User: The target is an acyl carrier protein from the Terrabacteria group, and the binder is a 66-residue minibinder.

Target sequence: MNEQKMKELFVKTYELDMKPEEIESNQVLFGPESSFGLDSIDVLRFISALKDEYQLQLGSIRTDTFKNIEAITQFVEKQS

Starting design: SDEEERFEEQLAIIIKVLEEFERAKKLDDEEKEIIAEEFIEELIKYFKNNGGDFERAKDLFKEIFQ

Co-folded model of the target and the binder:
Amino acid sequence: MNEQKMKELFVKTYELDMKPEEIESNQVLFGPESSFGLDSIDVLRFISALKDEYQLQLGSIRTDTFKNIEAITQFVEKQS
Amino acid sequence: SDEEERFEEQLAIIIKVLEEFERAKKLDDEEKEIIAEEFIEELIKYFKNNGGDFERAKDLFKEIFQ
Repeated sequence: MNEQKMKELFVKTYELDMKPEEIESNQVLFGPESSFGLDSIDVLRFISALKDEYQLQLGSIRTDTFKNIEAITQFVEKQS
Repeated sequence: SDEEERFEEQLAIIIKVLEEFERAKKLDDEEKEIIAEEFIEELIKYFKNNGGDFERAKDLFKEIFQ
């Protein structure tokens, strides 16, 4: 799993009108500081999308796991 | 800020529900379904009482739980 594929999944999940490359790896994705307007329930949707694409162990998720693309990608890489 | 704290609190509850769902998967199918419905109802109560979009959360959990 790499960050480009993670960005592609993010754009697809929320049907964003942008290219994956426009997302910076350290850009805040969720919460009040998000430029995407995504909230805590949206995190649930992305967790579901990741679970469908990868076999994740949900017990290791923390509130900062979904901060940005870099954090999510590292989390997924640790699962393998 | 109060908005960041609310976001983090809501996310923590979502994560807790997901952890309980994973633990429930280890039970037989009948027990799993009962426990999962219970956790979905508790999550809905939390969002309703704390200003979340409970209808959206309910729909997402039902899709996942199928």

What is the site like?

Advisor: It has a hydrophobic stretch formed by Ile41, Val43, Leu44, Ile47, Leu58 and Ile61. Around it lie a loop running from Phe30 to Glu33 and polar residues such as Asp39, Ser40, Arg45, Ser48, Lys51, Arg62 and Thr63. The binder meets this surface mainly with helices 1 and 3. All structures and outcomes here come from computational prediction, with no assay behind them.

User: The first trial makes K25L in helix 1, with I64V and F65M in helix 3. What happens?

Advisor: The set is predicted to be tolerated, with no clear gain, so the starting design remains the running best. Leu25 removes a positive charge near the target's Lys51, which Met65 only grazes. Val64 keeps the isoleucine's contacts with target Leu44 and Ser48, adds Ile47, and hydrogen-bonds to Lys51 through its backbone. The binder's Leu18 loses Ile47, so gains and losses may cancel.

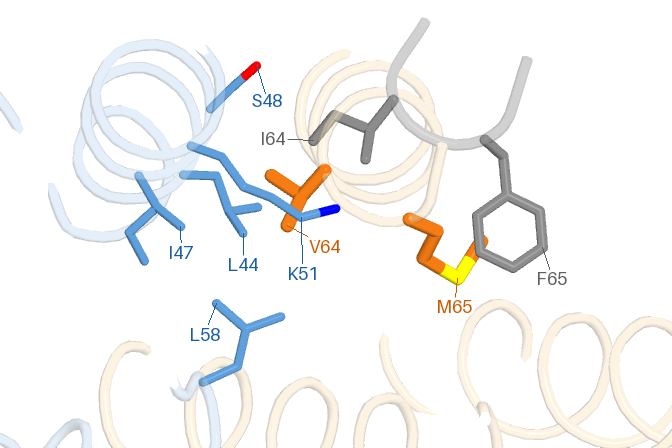
I64V and F65M are shown near target Leu44, Ile47, Ser48 and Lys51, with old side chains gray, new ones orange and target residues blue. In every panel, a dashed line is a polar contact in that particular model; the description keeps to bonds found in a majority of the models.

User: What about E4G and K25R, both in helix 1?

Advisor: Predicted affinity is about unchanged, and neither is kept. Glu4 rests on the target's Pro32, close to the like-charged Glu33, while glycine gives up the charge and most of the contact. Arg25 finds no lasting partner on the target.

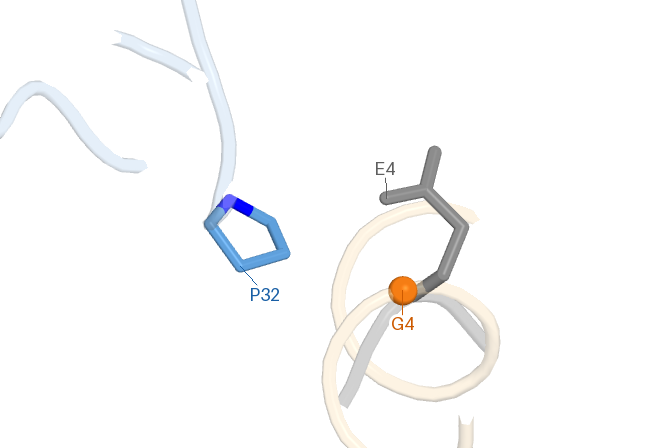
E4G is shown beside target Pro32.

User: How do F7D, L18K and L60V fare?

Advisor: They are predicted to be severely damaging, and the variant cannot be placed reliably. In the running best, Phe7 covers target Phe30, Gly31, Pro32, Asp39 and Ser40, Leu18 meets Leu44, Ile47 and Leu58, and Leu60 lies against Leu44 and Arg45. Putting charges into hydrophobic contacts is a likely cause, though no change is isolated.

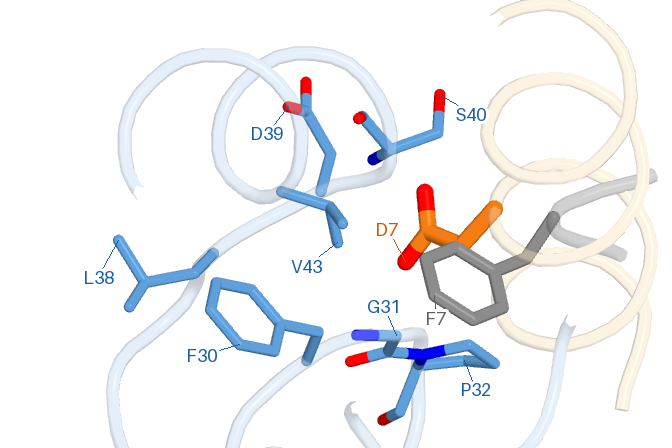
F7D is overlaid on the earlier design's pose, near target Phe30, Pro32, Asp39 and Ser40.

User: And F7T alone?

Advisor: It is expected to hurt, and it too leaves the binding arrangement uncertain. Threonine is probably too small to replace an aromatic ring that stretches from the target's Phe30 loop to Ser40.

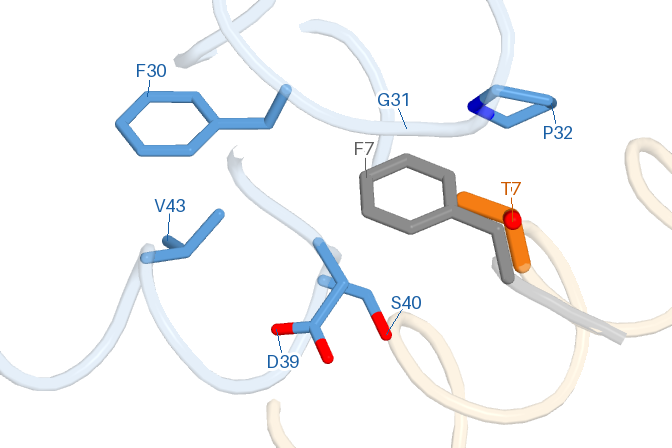
F7T appears with target Phe30, Gly31, Pro32, Asp39 and Ser40.

User: What comes of I15Q in helix 1 with R56L in helix 3?

Advisor: The pair is predicted to be advantageous and becomes the running best. Ile15 lies along target Ile61, Arg62 and Thr63. Glutamine keeps the latter two and hydrogen-bonds to the Thr63 backbone, which an aliphatic side chain cannot do. Nearby, the binder's Glu19 gains a salt bridge to Arg62. Leu56 stays on target Ile41 but gives up the arginine's salt bridges to Asp39 and Asp42. Either change could supply the benefit.

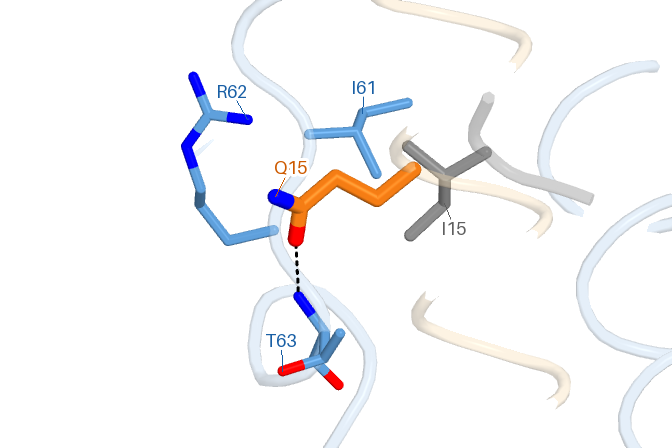
I15Q is shown against target Ile61, Arg62 and Thr63.

User: On that design, what do L11M, E63K and I64V do?

Advisor: They are predicted to be harmful, with some doubt, and are not adopted. Met11, in helix 1, adds target Ser40 to the leucine's contacts with Val43 and Thr63. Lys63 loses the glutamate's hydrogen bond to target Ser48, and Val64 no longer reaches Leu58. Those losses, or a new positive charge near the target's Lys51, may be responsible.

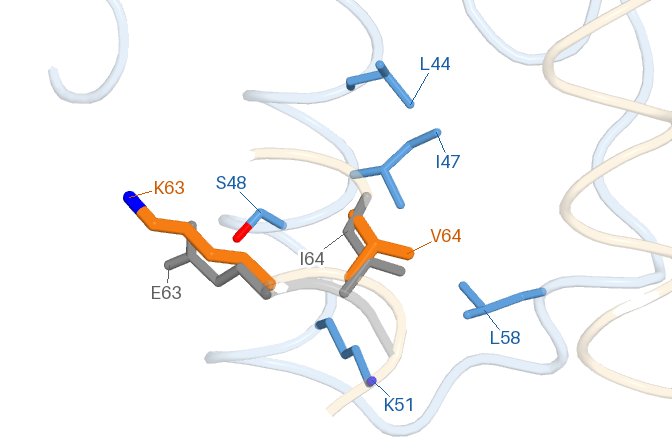
I64V and E63K are drawn with target Ile47, Ser48, Lys51 and Leu58.

User: And L11M and I64V with F65M?

Advisor: Predicted affinity increases, and all three join the running best. Met11 again adds target Ser40. Val64 now preserves the isoleucine's contacts with Ile47, Ser48, Leu58 and Lys51, and Met65 brushes Lys51, where Phe65 had no steady partner. This variant differs from the previous one only in having Glu63 and Met65, so keeping the glutamate, adding the methionine, or both appear to matter.

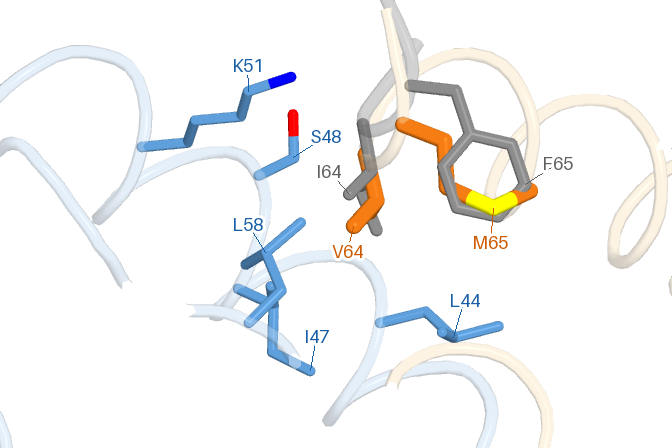
I64V and F65M appear beside target Ile47, Ser48, Lys51 and Leu58.

User: What does L18Q do in helix 1?

Advisor: It is expected to hurt badly. Leu18 sits against the target's Leu58 and Ile61, and with glutamine no dependable arrangement emerges. A polar amide probably gains little on this greasy patch in return for shedding its water.

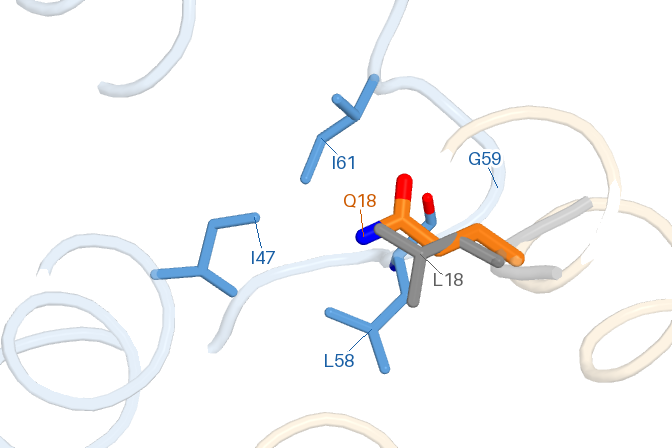
L18Q is shown among target Ile47, Leu58, Gly59 and Ile61.

User: And L18A?

Advisor: Predicted affinity again decreases sharply, so leucine stays. Alanine still touches target Leu58 and Ile61, but a methyl group fills much less space. The position seems to need bulk as well as hydrophobic character.

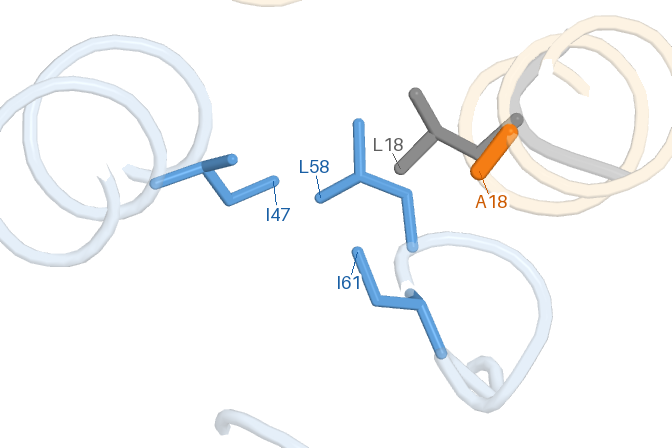
L18A is shown with target Ile47, Leu58 and Ile61.

User: How about E3Q and F7W in helix 1, with Q66L at the binder's C-terminus?

Advisor: The combination is predicted to be very harmful. Trp7 keeps the phenylalanine's partners and adds target Val43, but Gln3 largely lets go of Pro32, and residue 66 loses its backbone hydrogen bond to Lys51. The binder's Gln15 also parts from Thr63. The larger ring may nudge helix 1, though the other changes could contribute.

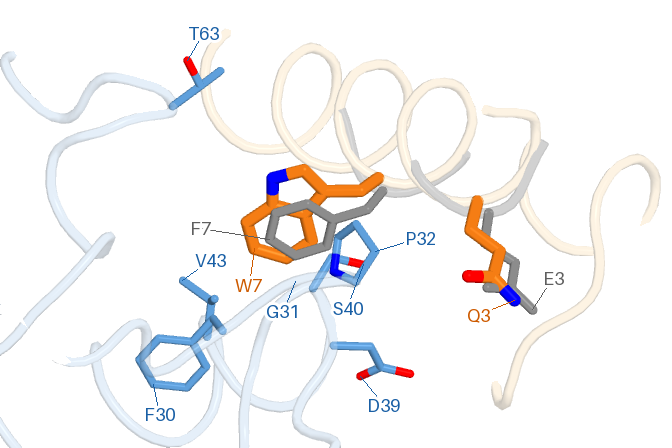
F7W and E3Q are drawn near target Phe30, Pro32, Val43 and Thr63.

User: What follows from E3K with F61N?

Advisor: A large decrease in affinity is predicted. Lys3 still rests on target Pro32, whereas Asn61, in helix 3, loses the phenylalanine's contact with Leu44. The binder shifts, with its Leu56 leaving target Ile41 and its Leu60 leaving Leu44 and Arg45. This suggests that the ring helps seat helix 3, although F61N is not tested alone.

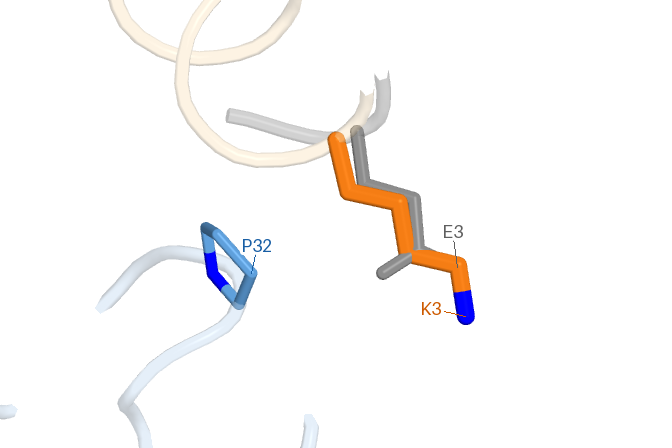
E3K appears next to target Pro32.

User: What about Q15L with A57V?

Advisor: These are predicted to be highly damaging. Leu15 lies along target Ile61, Arg62 and Thr63 but cannot make the glutamine's hydrogen bond, and the salt bridge from binder Glu19 to Arg62 disappears. Val57, in helix 3, presses on target Ile41, which alanine only skims. The added hydrophobic contact may be a poor trade for the polar links.

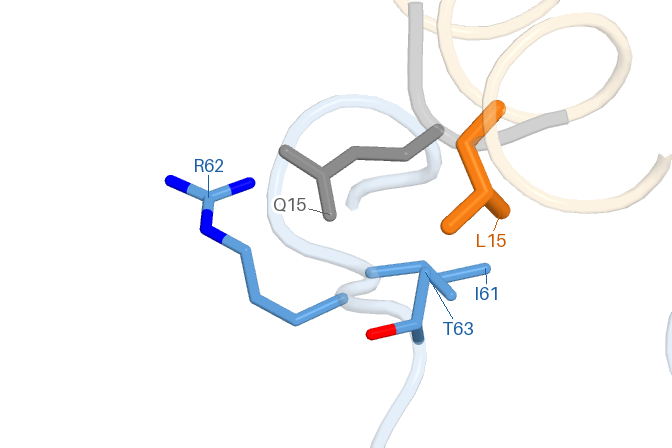
Q15L is drawn against target Ile61, Arg62 and Thr63.

User: And M11Y with Q15M?

Advisor: They are expected to hurt greatly, and the binder has no trustworthy placement. Tyrosine may be too large and rigid for the space Met11 occupies among target Ser40, Val43 and Thr63. Methionine at 15 also lacks the amide that bonds to the Thr63 backbone.

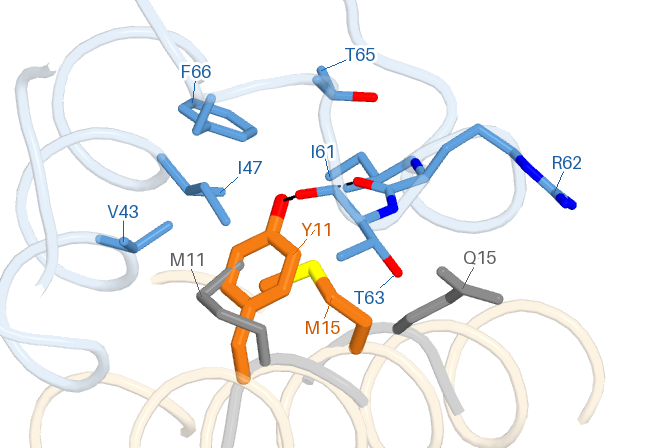
M11Y and Q15M are shown with target Val43, Ile61, Arg62 and Thr63.

User: How does V64W fare?

Advisor: It is predicted to be strongly harmful. Tryptophan touches target Leu44 as well as the valine's partners Ile47, Ser48 and Leu58, but the backbone hydrogen bonds from binder residues 64 and 66 to Lys51 vanish. The bulky ring plausibly displaces the end of helix 3, so touching more residues need not mean a better fit.

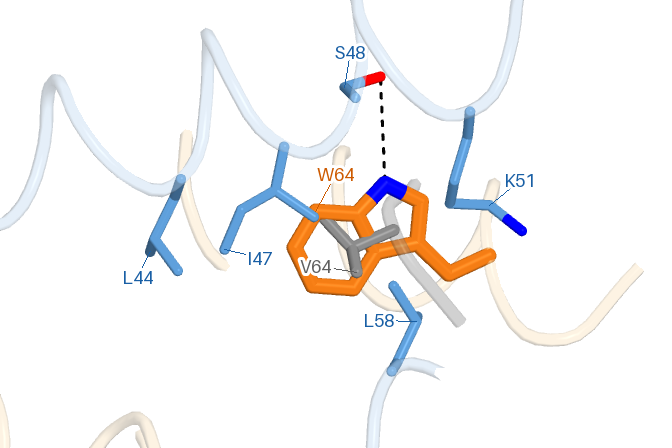
V64W appears among target Leu44, Ile47, Ser48, Lys51 and Leu58.

User: What do F7W, Q10E and L18F do together in helix 1?

Advisor: Modelled affinity decreases steeply. Glu10 keeps the glutamine's hydrogen bond to target Ser40, Trp7 adds Val43, and Phe18 adds Leu44 and Ile47. Yet the binder's Gln15 loses its hold on Thr63, as in the other variant with Trp7. Larger rings may prop the helix away from that loop.

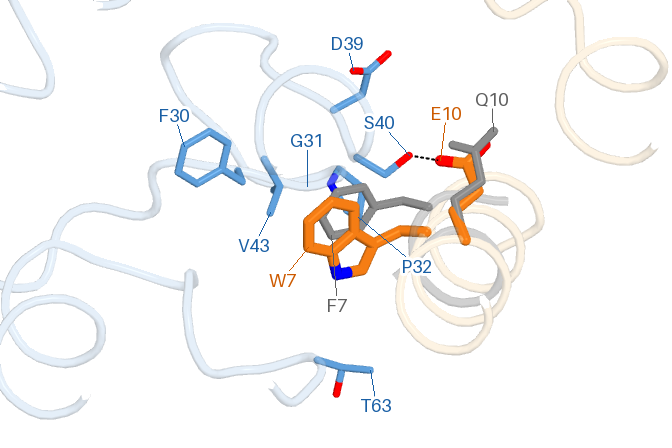
F7W and Q10E are shown near target Phe30, Pro32, Ser40 and Val43.

User: And L60E in helix 3?

Advisor: This change is expected to help greatly, and it enters the running best. Like leucine, glutamate lies against target Leu44 and Arg45. Its methylene groups can preserve that packing while its negative charge may complement the arginine. No salt bridge is modelled, however, so the contacts alone do not explain so large a gain.

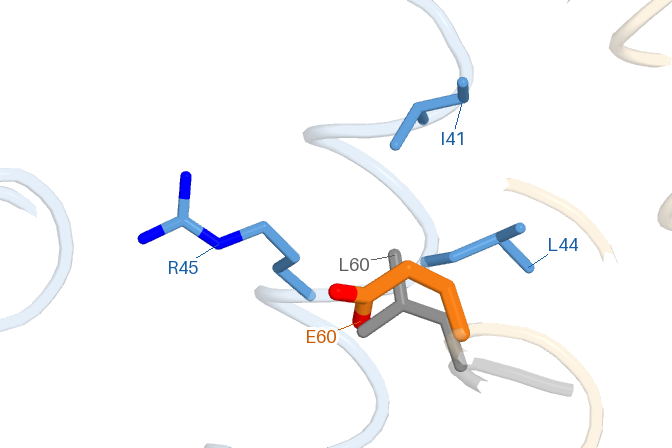
L60E is drawn with target Ile41, Leu44 and Arg45.

User: From there, what about I34A, F61A and E63K?

Advisor: The trio is predicted to be very damaging. Ala61 retains only a trace of the phenylalanine's contact with target Leu44. Residue 63 grazes Ser48 and Lys51 before and after, and residue 34, in helix 2, has no stable target contact either way. Losing the ring is a plausible cause, but charge reversal or looser packing within the binder could contribute.

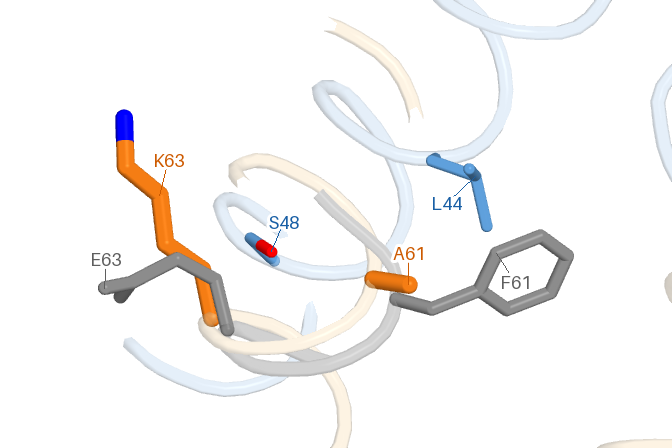
E63K and F61A appear beside target Leu44 and Ser48.

User: What does F21Y do in helix 1?

Advisor: Predicted affinity decreases by a wide margin. Both rings rest on the target's Leu58, and the contacts offer no clear explanation. The added hydroxyl may be poorly accommodated in hydrophobic surroundings.

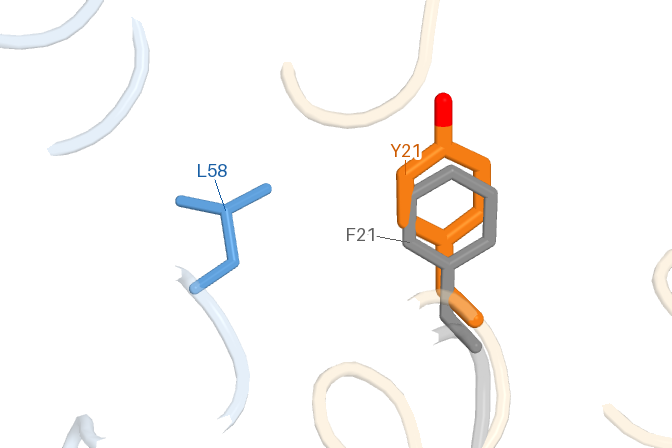
F21Y is shown next to target Leu58.

User: How do E4L, R23K and F47I turn out?

Advisor: They are expected to hurt considerably. Leu4 meets target Pro32 and removes the like charge near Glu33, while residue 23 makes no lasting contact in either form. In helix 2, Ile47 of the binder loses the phenylalanine's contacts with target Ser40 and Ile41. That loss may dominate, though it is not isolated.

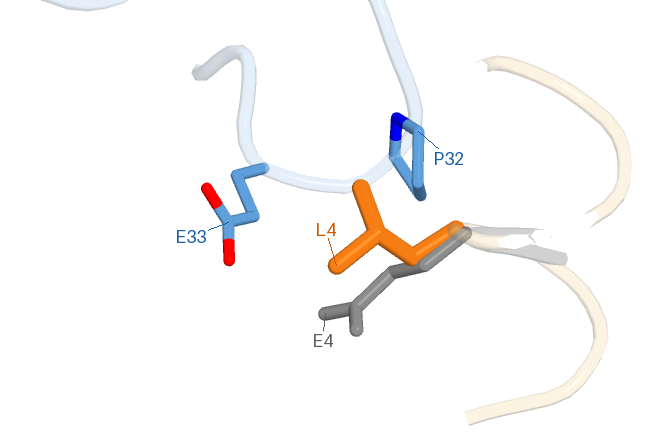
E4L is drawn with target Pro32 and Glu33.

User: Which design is best overall?

Advisor: It is the one carrying L11M, I15Q, R56L, L60E, I64V and F65M. Its predicted affinity is far above that of the start, and its interface is modelled with confidence.

Final design: SDEEERFEEQMAIIQKVLEEFERAKKLDDEEKEIIAEEFIEELIKYFKNNGGDFELAKDEFKEVMQ

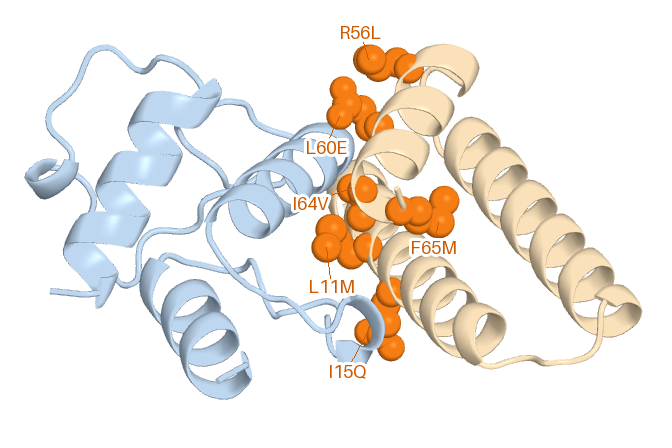
The whole final complex shows the target in pale blue and the binder in pale orange, with side chains that differ from the start as orange spheres.

User: What does this target want from a binder?

Advisor: The predictions favor closely sized hydrophobic side chains bordered by polar partners. On binder helix 1, that means phenylalanine at 7 over the target's Phe30 loop, methionine or leucine at 11 against Val43, Ile14 on Leu44, and Leu18 and Phe21 at Leu58. The favored polar links run from binder Gln10 to target Ser40, Gln15 to the Thr63 backbone, and Glu19 to Arg62.

Elsewhere, binder Phe47 and Leu56 cover target Ile41, Phe61 covers Leu44, and a compact aliphatic residue at 64 meets Ile47 while leaving the backbone free to bond with Lys51. Glutamate at 60, beside the target's Arg45, is the one gain traced to a single change. Single changes also support the choices at 7, 18, 21 and 64, while the rest depend on grouped changes or modelled contacts.

The predictions disfavor small or polar residues at 7 and 18, tyrosine at 21 and tryptophan at 64. Less directly, they argue against larger rings at 7, 11 and 18, removing the rings at 47 and 61, lysine at 63, and trading the hydrogen bond of Gln15 for hydrophobic contact.